# Antibody substitutions at the surface of an HMA domain

The target, an HMA domain-containing protein from Pseudomonadota: MKTRTFIAALSLGALSIGQTWAAQTIKMQVDGLVCAFCGSAIEKKLRSNAATDDVLVSLEHKIVALSLKDGQDLADDLLRKQITDAGYLVKSIERVPDTLDSLRAGLKAR

The starting antibody Fv: VH: QVQLVQSGSEVKKPGASVTVSCKASGYNFENSFVHWVRQAPGQGLEWIGWIYIDIDLKNYGQKFEDRVSMTRETSISTAYMELRSLRSDDTAVYYCLTVYMLAGRLLAYWGQGTLVTVSS VL: DIQMTQSPSTLSASVGDRVTITCRASQTISSFLAWYQQKPGKAPNILIYKASILQNGVPARFSGGGSGTEFTLTISGLQPDDFATYYCQQMYSTPTTFGQGTKVEIK

Folding the sequences together gives this model.
């Protein structure tokens, strides 16, 4: 649709666009993902947070990611504590613009 | 030191049920898995299922799903496995196996085993 | 379900020998495999997890290797304490199935 120039004209108030893309996915590198049941336990614990929408665990890539419900966030310290208390090591936490579906697709292609 | 102490041996008739207990000490029982594994006389190891203690999350092997229940009592650090509708080929040593993570390392410890004999 | 096949079923060896036990998965399990040792009348003990990581307290003569579908447990310089049955277990997917076992006997 040719409203691209129209959307560019609306960039003055691109407020709705900016909030839609803010930190909706949290991606973590986690050591100790050495078993399928380990992944299930982490996933279940992360889903217990009210702000969590969905969770992805990749054993092979040592990744734990979660999507957030609209307008919600989770503190890094909370996530570190949940994972560390279960006996795992959090190597990094970052907010990424990717959706969980995009991350799943990217990890499968590797 | 991690210790898993199982209940004593059982003799059952076909059609009965058995419950095996597994009392844990020396580690964070709540942040652990308890697997149940059996070994028929002279045979290999057969996985039955697991329970994650913290949230009572369970996964049973398809072979056992209709006959097994795994539970726990966190206040006394004890896991339980009930096997119903026993048959003679359920005669085996039943083990509890704890698996947990500590600082990114996997740790696994076995109970001493419980002999369950099913005979007429 | 992922089937785990061990070979050989029985292995005769002498003290000091180098022995190798193989475990094959019916589909890839990446590196998510554990090895256990079981002595007669006793519960198993874990030796190795994630194919090659030695559990604390396990002698250095034990080593593990492989990935994908083919895995090995090697004992370098077999000791009297090592005559036992060895099992592999895949931890890649539920149900986390075991191999049928390899008995290491004294020659």
């Amino acid at each position: 649709m040719k409203t691209r120039t129209f959307i560019a004209a609306l960039s003055l108030g691109a407020l709705s666009i900016g909030q839609t893309w803010a930190a909706q996915t949290i991606k973590m590198q986690v050591d100790g993902l050495v078993c399928a049941f380990c992944g299930s336990a982490i996933e279940k614990k992360l889903r217990s947070n009210a702000a969590t929408d969905d969770v992805l665990v990749s054993l092979e890539h040592k990744i734990v990611a979660l999507s957030l419900k609209d307008g919600q966030d989770l503190a890094d310290d909370l996530l570190r504590k949940q994972i560390t208390d279960a006996g795992y090591l959090v190597k990094s936490i970052e907010r990424v613009p990717d959706t969980l579906d995009s991350l799943r697709a990217g990890l499968k292609a590797r | 030191q991690v210790q898993l102490v199982q209940s004593g041996s059982e003799v059952k008739k076909p059609g009965a049920s058995v419950t095996v207990s597994c009392k844990a000490s020396g580690y964070n029982f709540e942040n652990s898995f308890v697997h149940w594994v059996r070994q028929a006389p002279g045979q290999g190891l057969e996985w039955i299922g697991w329970i994650y203690i913290d949230i009572d999350l369970k996964n049973y092997g398809q072979k056992f799903e209709d006959r097994v229940s795994m539970t726990r009592e966190t206040s006394i650090s004890t896991a339980y496995m009930e096997l119903r509708s026993l048959r003679s080929d359920d005669t085996a040593v039943y083990y509890c196996l704890t698996v947990y993570m500590l600082a990114g390392r996997l740790l696994a410890y076995w109970g001493q085993g419980t002999l369950v004999t099913v005979s007429s | 379900d992922i089937q785990m096949t061990q070979s050989p079923s029985t292995l005769s060896a002498s003290v000091g020998d180098r022995v190798t036990i193989t475990c094959r998965a019916s589909q890839t399990i990446s590196s998510f495999l554990a090895w256990y040792q079981q002595k007669p009348g006793k519960a198993p003990n874990i030796l190795i997890y994630k194919a090659s990581i030695l559990q604390n307290g396990v002698p250095a003569r034990f080593s593990g290797g492989g990935s994908g579908t083919e895995f090995t447990l090697t004992i370098s310089g077999l000791q009297p304490d090592d005559f036992a049955t060895y099992y592999c277990q895949q931890m890649y997917s539920t149900p986390t199935t075991f191999g049928q076992g390899t008995k290491v006997e004294i020659k």

HC and LC mark the antibody's heavy- and light-chain residues, and residues without a prefix are the target's. Numbering is sequential along each chain. All structures and binding outcomes were computed rather than measured, and may be mistaken.

The site centred on target V34 through K45. HC F33, HC H35, HC W50 and HC V99 surrounded F37, while CDR-H2 followed the helix through S40, A41 and K44, with a salt bridge from HC D54 to K45. CDR-H1 and CDR-H3 met a second stretch, D85 through Y88. The light chain covered V34 through A36, along with L59 and E60.

## The E60 loop and its surroundings

Trial 1 combined HC A103→Y with LC Y92→R and came out ahead of the starting design in the prediction. LC Y92 had only grazed the target, whereas the arginine lay against L59 and formed a salt bridge with E60, which also gained a hydrogen bond from LC S30. HC Y103 kept alanine's backbone hydrogen bond to G87. Charge pairing was a plausible explanation, though neither substitution was tried alone. Both were carried forward.

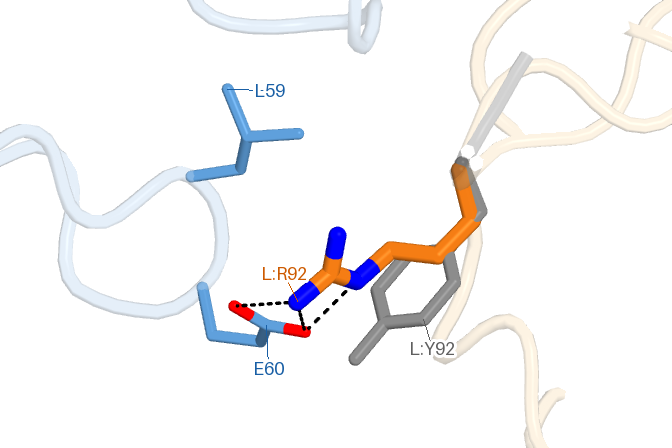
LC Y92→R beside target L59 and E60, with the old side chain in gray, the new one in orange and target residues in blue. These views use one predicted model apiece and draw its polar contacts as dashes; only those that persist from model to model count as bonds in the text.

Trial 2 made LC R92→E, and predicted binding fell far below that of the best design so far. The glutamate only brushed A36, and E60 lost its salt bridge along with its contacts to LC S30 and LC F32. Repulsion between two carboxylates probably loosened this whole edge.

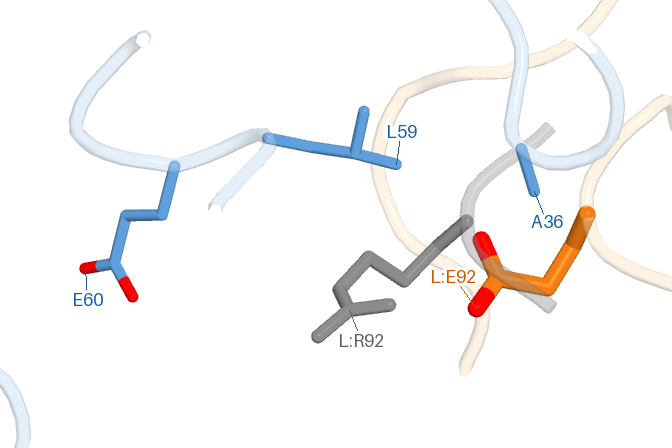
LC R92→E with target A36, L59 and E60.

## The F37 helix and its flanks

In trial 3, HC W50→Y with HC Y52→T was predicted to bind much more weakly. HC Y50 still met F37 but lacked tryptophan's contact with S40, and HC T52 scarcely reached A41. Both substitutions shrank the side chain, suggesting that these small helix residues needed broad rings to cover them.

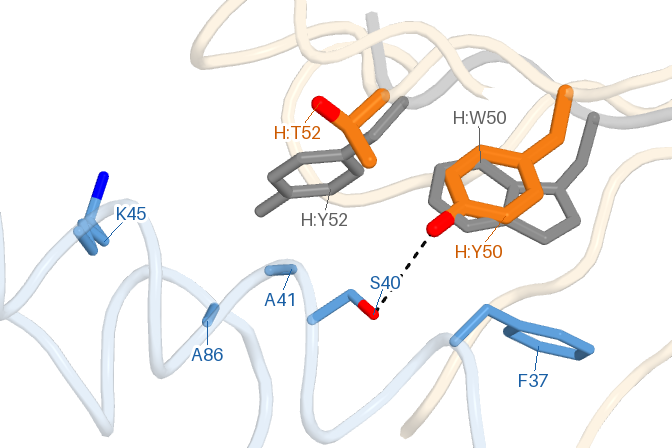
HC W50→Y and HC Y52→T with target F37, S40, A41, K45 and A86.

Trial 4, HC L57→Y, left predicted binding essentially unchanged. Tyrosine rested on S40 and K44 just as leucine had, so the larger ring found no new partner. The substitution was not kept.

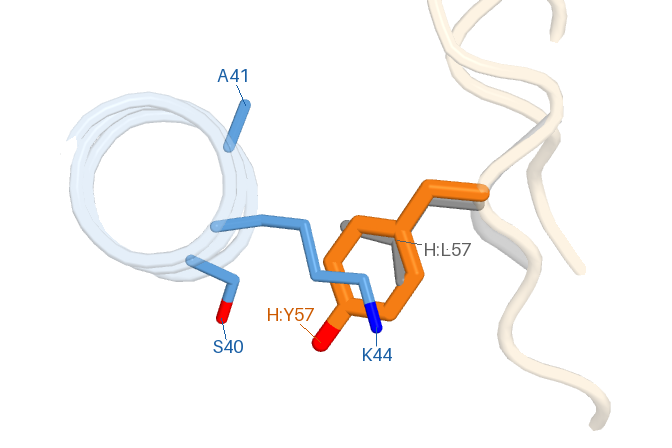
HC L57→Y beside target S40, A41 and K44.

Trial 5 paired HC A108→E with LC T94→D and came out far behind in the prediction. HC A108 had made no consistent contact, and LC T94 had only skimmed A36. The variant could not be placed reliably on the target, and those sparse contacts did not explain why.

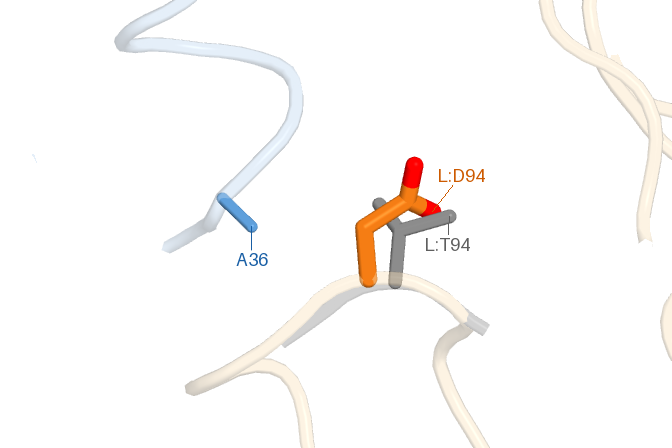
LC T94→D near target A36, with the variant laid onto the earlier design's pose.

With HC I55→W and HC L57→Q in trial 6, predicted binding was sharply reduced. Both original side chains had lain against K44, whose long hydrocarbon stem can suit nonpolar neighbours. No dependable pose emerged, so crowding by tryptophan and poorer packing by polar glutamine remained conjectures.

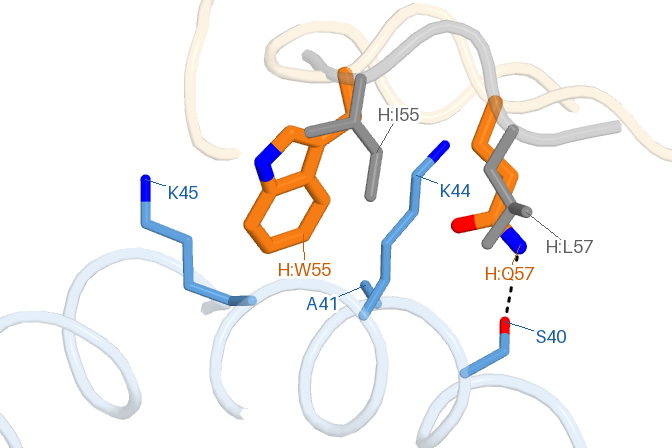
HC I55→W and HC L57→Q with target S40, A41, K44 and K45.

## Between the helix and the G87 loop

Trial 7 introduced HC N31→S and HC M101→G, which greatly reduced predicted binding. Serine kept the hydrogen bond to the D85 backbone but gave up A86. Glycine lost methionine's packing against G32, G87 and Y88, and the backbone bond from HC G104 to G87 disappeared too. An emptier, more flexible CDR-H3 may have contributed, though the two effects could not be separated.

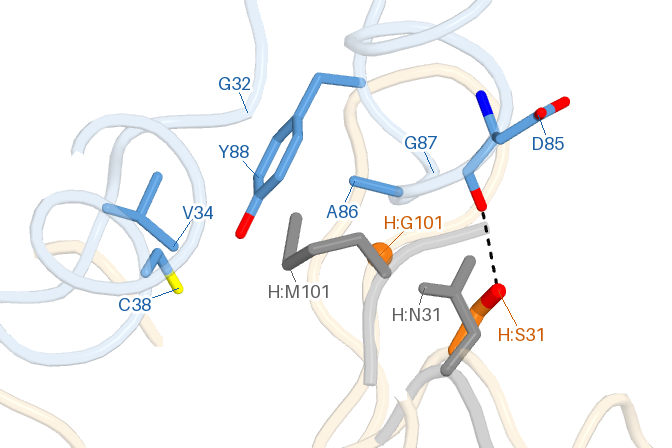
HC M101→G and HC N31→S with target residues including G32, D85, A86, G87 and Y88.

Trial 8, HC Y52→E with HC L106→V, was predicted to bind far more weakly. Glutamate traded packing on A41 for a salt bridge with K45, and valine touched L33 as well as V34. However, the antibody shifted, taking HC N31 away from D85 and HC F33 away from A41. The new charge pair apparently could not make up for the disturbed fit.

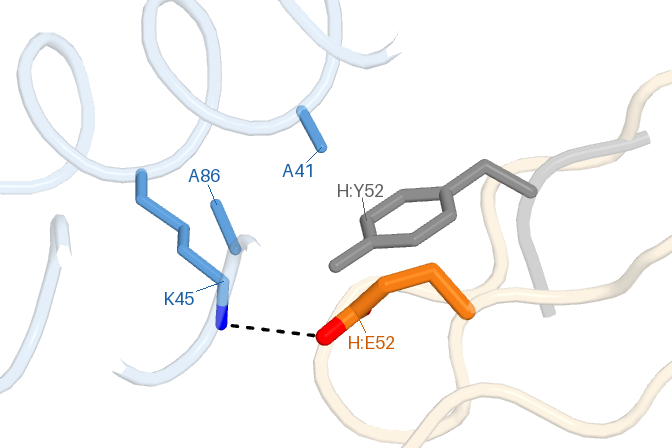
HC Y52→E with target A41, K45 and A86.

In trial 9, HC F33→S with LC R92→G fell far behind in the prediction. The pair removed both the ring covering F37, C38 and A41 and the charge that paired with E60. No reliable binding position was found, plausibly because two separate anchors had gone at once.

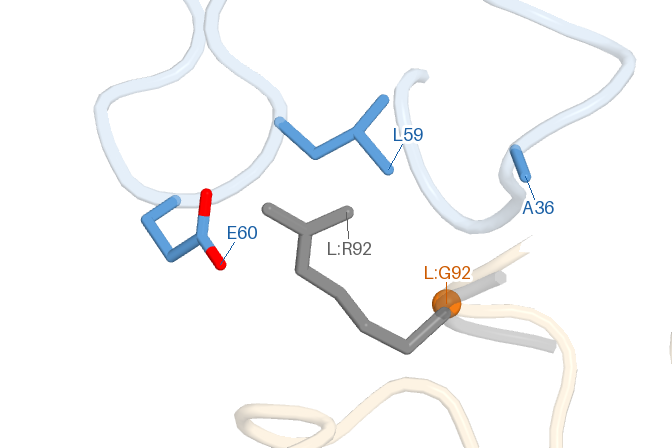
LC R92→G near target A36, L59 and E60, overlaid on the earlier design's pose.

Trial 10 combined HC L57→Y with LC T94→D, and predicted binding improved. This time the tyrosine reached A41 as well as S40 and K44. LC D94 only brushed A36 and F37, while LC S30 gained packing against E60. Since the tyrosine alone had been neutral, the gain seemed to require the aspartate or the combination. That also cast suspicion on HC A108→E in trial 5. Both new substitutions entered the best design so far.

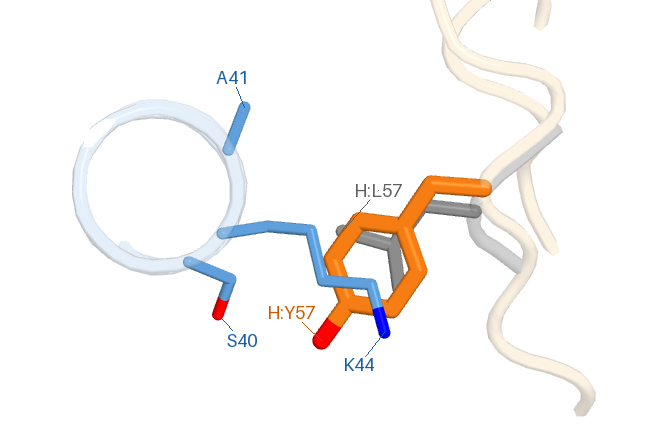
HC L57→Y with target S40, A41 and K44.

## Around V34 and the light-chain rim

Trial 11 made HC L102→Y and HC L106→K, and predicted binding was greatly reduced. HC L102 had hardly touched G87, but HC L106 had packed against V34. Putting a charge beside that nonpolar residue may have been costly, although the modelled complex was too uncertain to show this or to clear the tyrosine.

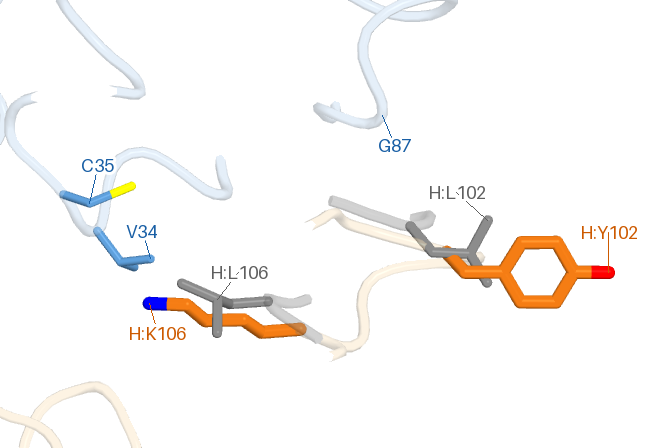
HC L106→K and HC L102→Y near target V34, C35 and G87, overlaid on the earlier design's pose.

The trial 12 variant, HC Y52→Q with LC S30→H, came out far behind in the prediction. It replaced the ring over A41 and the small hydroxyl bonded to E60, and it had no trustworthy pose. Each replacement of HC Y52 had now fared badly, hinting that the ring mattered, but each had come with a second substitution.

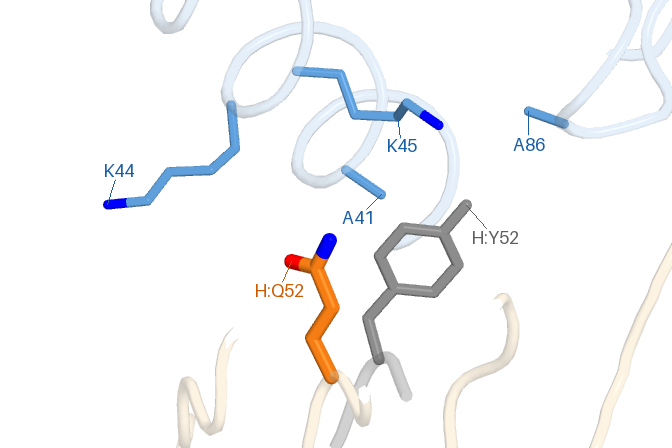
HC Y52→Q near target A41, K44, K45 and A86, overlaid on the earlier design's pose.

Trial 13 joined LC S30→T to LC D94→P and was predicted to bind much more weakly. Despite retaining a hydroxyl, threonine lost the hydrogen bond to E60, and proline made no lasting contact. LC F32 also lost E60, and LC R92 lost L59. Either threonine's branching or proline's constraint on the backbone could have displaced these loops.

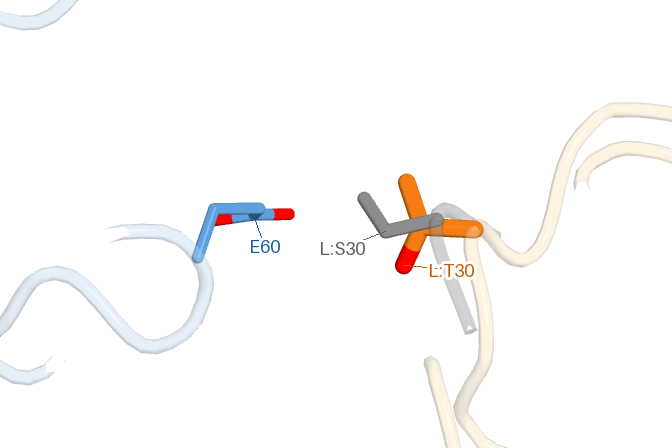
LC S30→T beside target E60.

## The CDR-H1 contacts

Predicted binding was about the same after HC H35→I in trial 14. Isoleucine packed against F37 as histidine had, suggesting that this contact did not depend on histidine's polar ring. HC I55 picked up K45 without evident benefit, and HC H35 was retained.

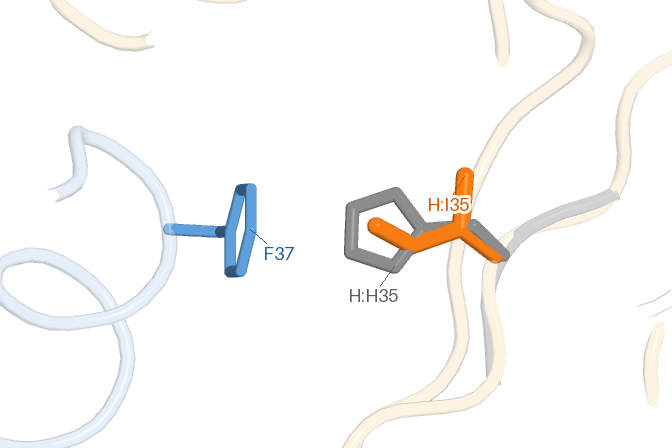
HC H35→I beside target F37.

Trial 15, HC N31→Y, was predicted to bind more tightly. Asparagine's hydrogen bonds to the backbone of D85 and A86 gave way to tyrosine packing against both residues, and HC I55 gained K45. Broad coverage may have been worth more here than hydrogen bonds that water could also supply. The substitution was carried forward.

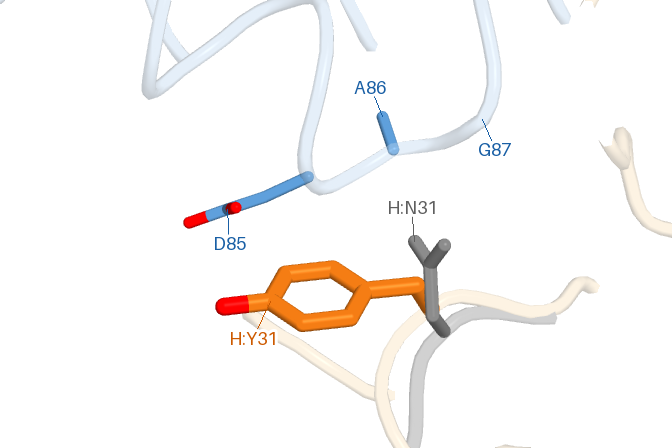
HC N31→Y with target D85, A86 and G87.

## The helix face and the V34 patch

Trial 16 made HC Y57→K and came out far behind the best design so far in the prediction. Tyrosine had spanned S40, A41 and K44, whereas the lysine variant could not be positioned with confidence. Since leucine had also served here, a positive charge close to K44 seemed a likelier cause than the loss of aromaticity alone.

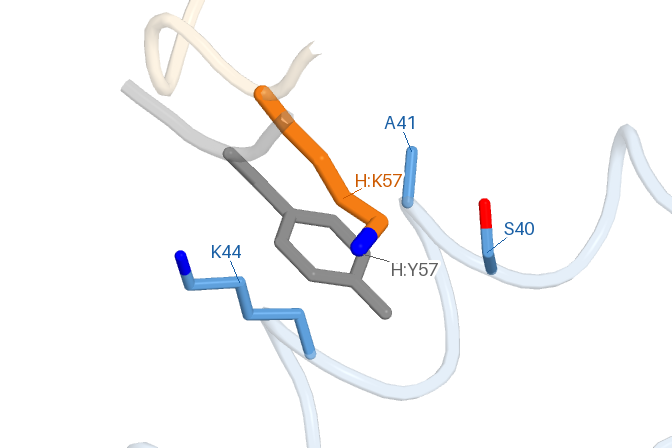
HC Y57→K with target S40, A41 and K44.

In trial 17, HC I55→V and LC F32→A reduced predicted binding steeply. Valine held K44 but no longer reached K45. Alanine barely met V34, where phenylalanine had bridged V34, L59 and E60, and LC S30 also let go of E60. Both shorter side chains probably left gaps in the packing.

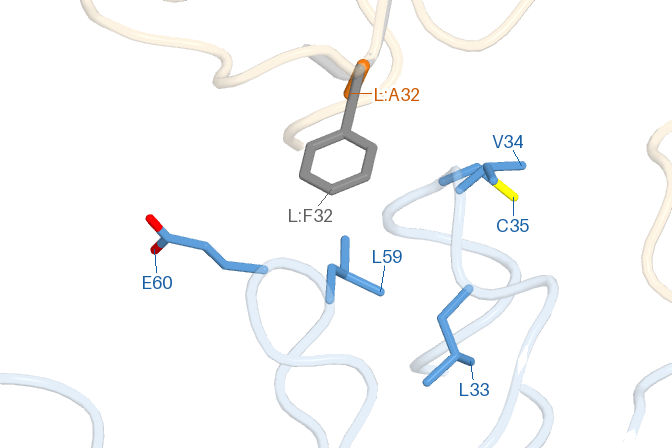
LC F32→A with target L33, V34, C35, L59 and E60.

Trial 18 paired HC F33→W with HC L106→N, and the variant was predicted to bind far more weakly. Tryptophan kept C38 and A41 and reached A86 but lost F37, while HC Y31 lost A86. Asparagine still touched V34, though with a polar amide. The larger ring may have displaced its neighbours, and the amide may have suited V34 poorly.

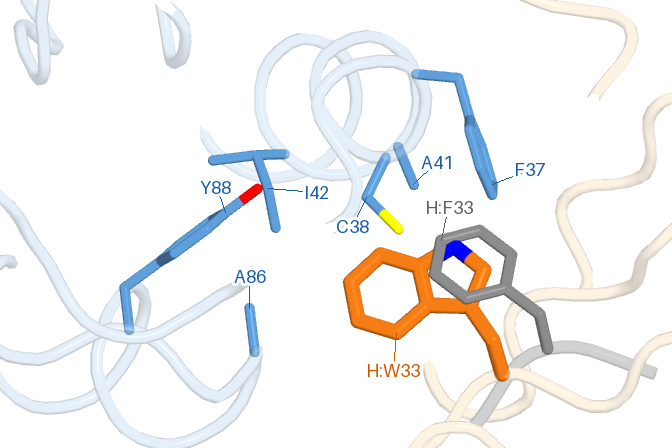
HC F33→W with target residues including F37, C38, A41 and A86.

## The whole interface

The best design overall came from trial 15 and stood far ahead of the start in the prediction. It carried HC N31→Y, HC L57→Y, HC A103→Y, LC Y92→R and LC T94→D, and its interface was modelled with confidence.

The final design: VH: QVQLVQSGSEVKKPGASVTVSCKASGYNFEYSFVHWVRQAPGQGLEWIGWIYIDIDYKNYGQKFEDRVSMTRETSISTAYMELRSLRSDDTAVYYCLTVYMLYGRLLAYWGQGTLVTVSS VL: DIQMTQSPSTLSASVGDRVTITCRASQTISSFLAWYQQKPGKAPNILIYKASILQNGVPARFSGGGSGTEFTLTISGLQPDDFATYYCQQMRSDPTTFGQGTKVEIK

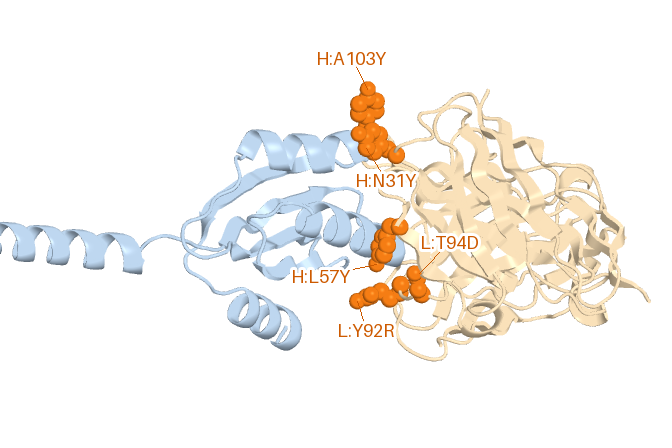
The final complex, with the target in pale blue, the antibody in pale orange and side chains that differ from the start as orange spheres.

The predictions favored broad aromatic coverage of the F37 helix by HC F33, HC W50 and HC Y52, with nonpolar packing from HC I55 and HC Y57 along K44 and HC D54 paired with K45. HC position 35 accepted histidine or isoleucine. Along D85 through Y88, they favored tyrosine at HC position 31, alongside the packing of HC M101 and the CDR-H3 backbone bonds to G87. The best designs kept hydrophobic HC L106 and LC F32 against V34, and met E60 with positive LC R92 and small, hydrogen-bonding LC S30.

The clearest things to avoid were like charges: an acid facing E60 or a lysine beside K44. Paired substitutions also argued, less directly, against shrinking the packing residues, enlarging HC F33 or HC I55, and placing polar side chains against V34. The predictions favored new contacts when the existing fit across the helix and both flanking patches was preserved.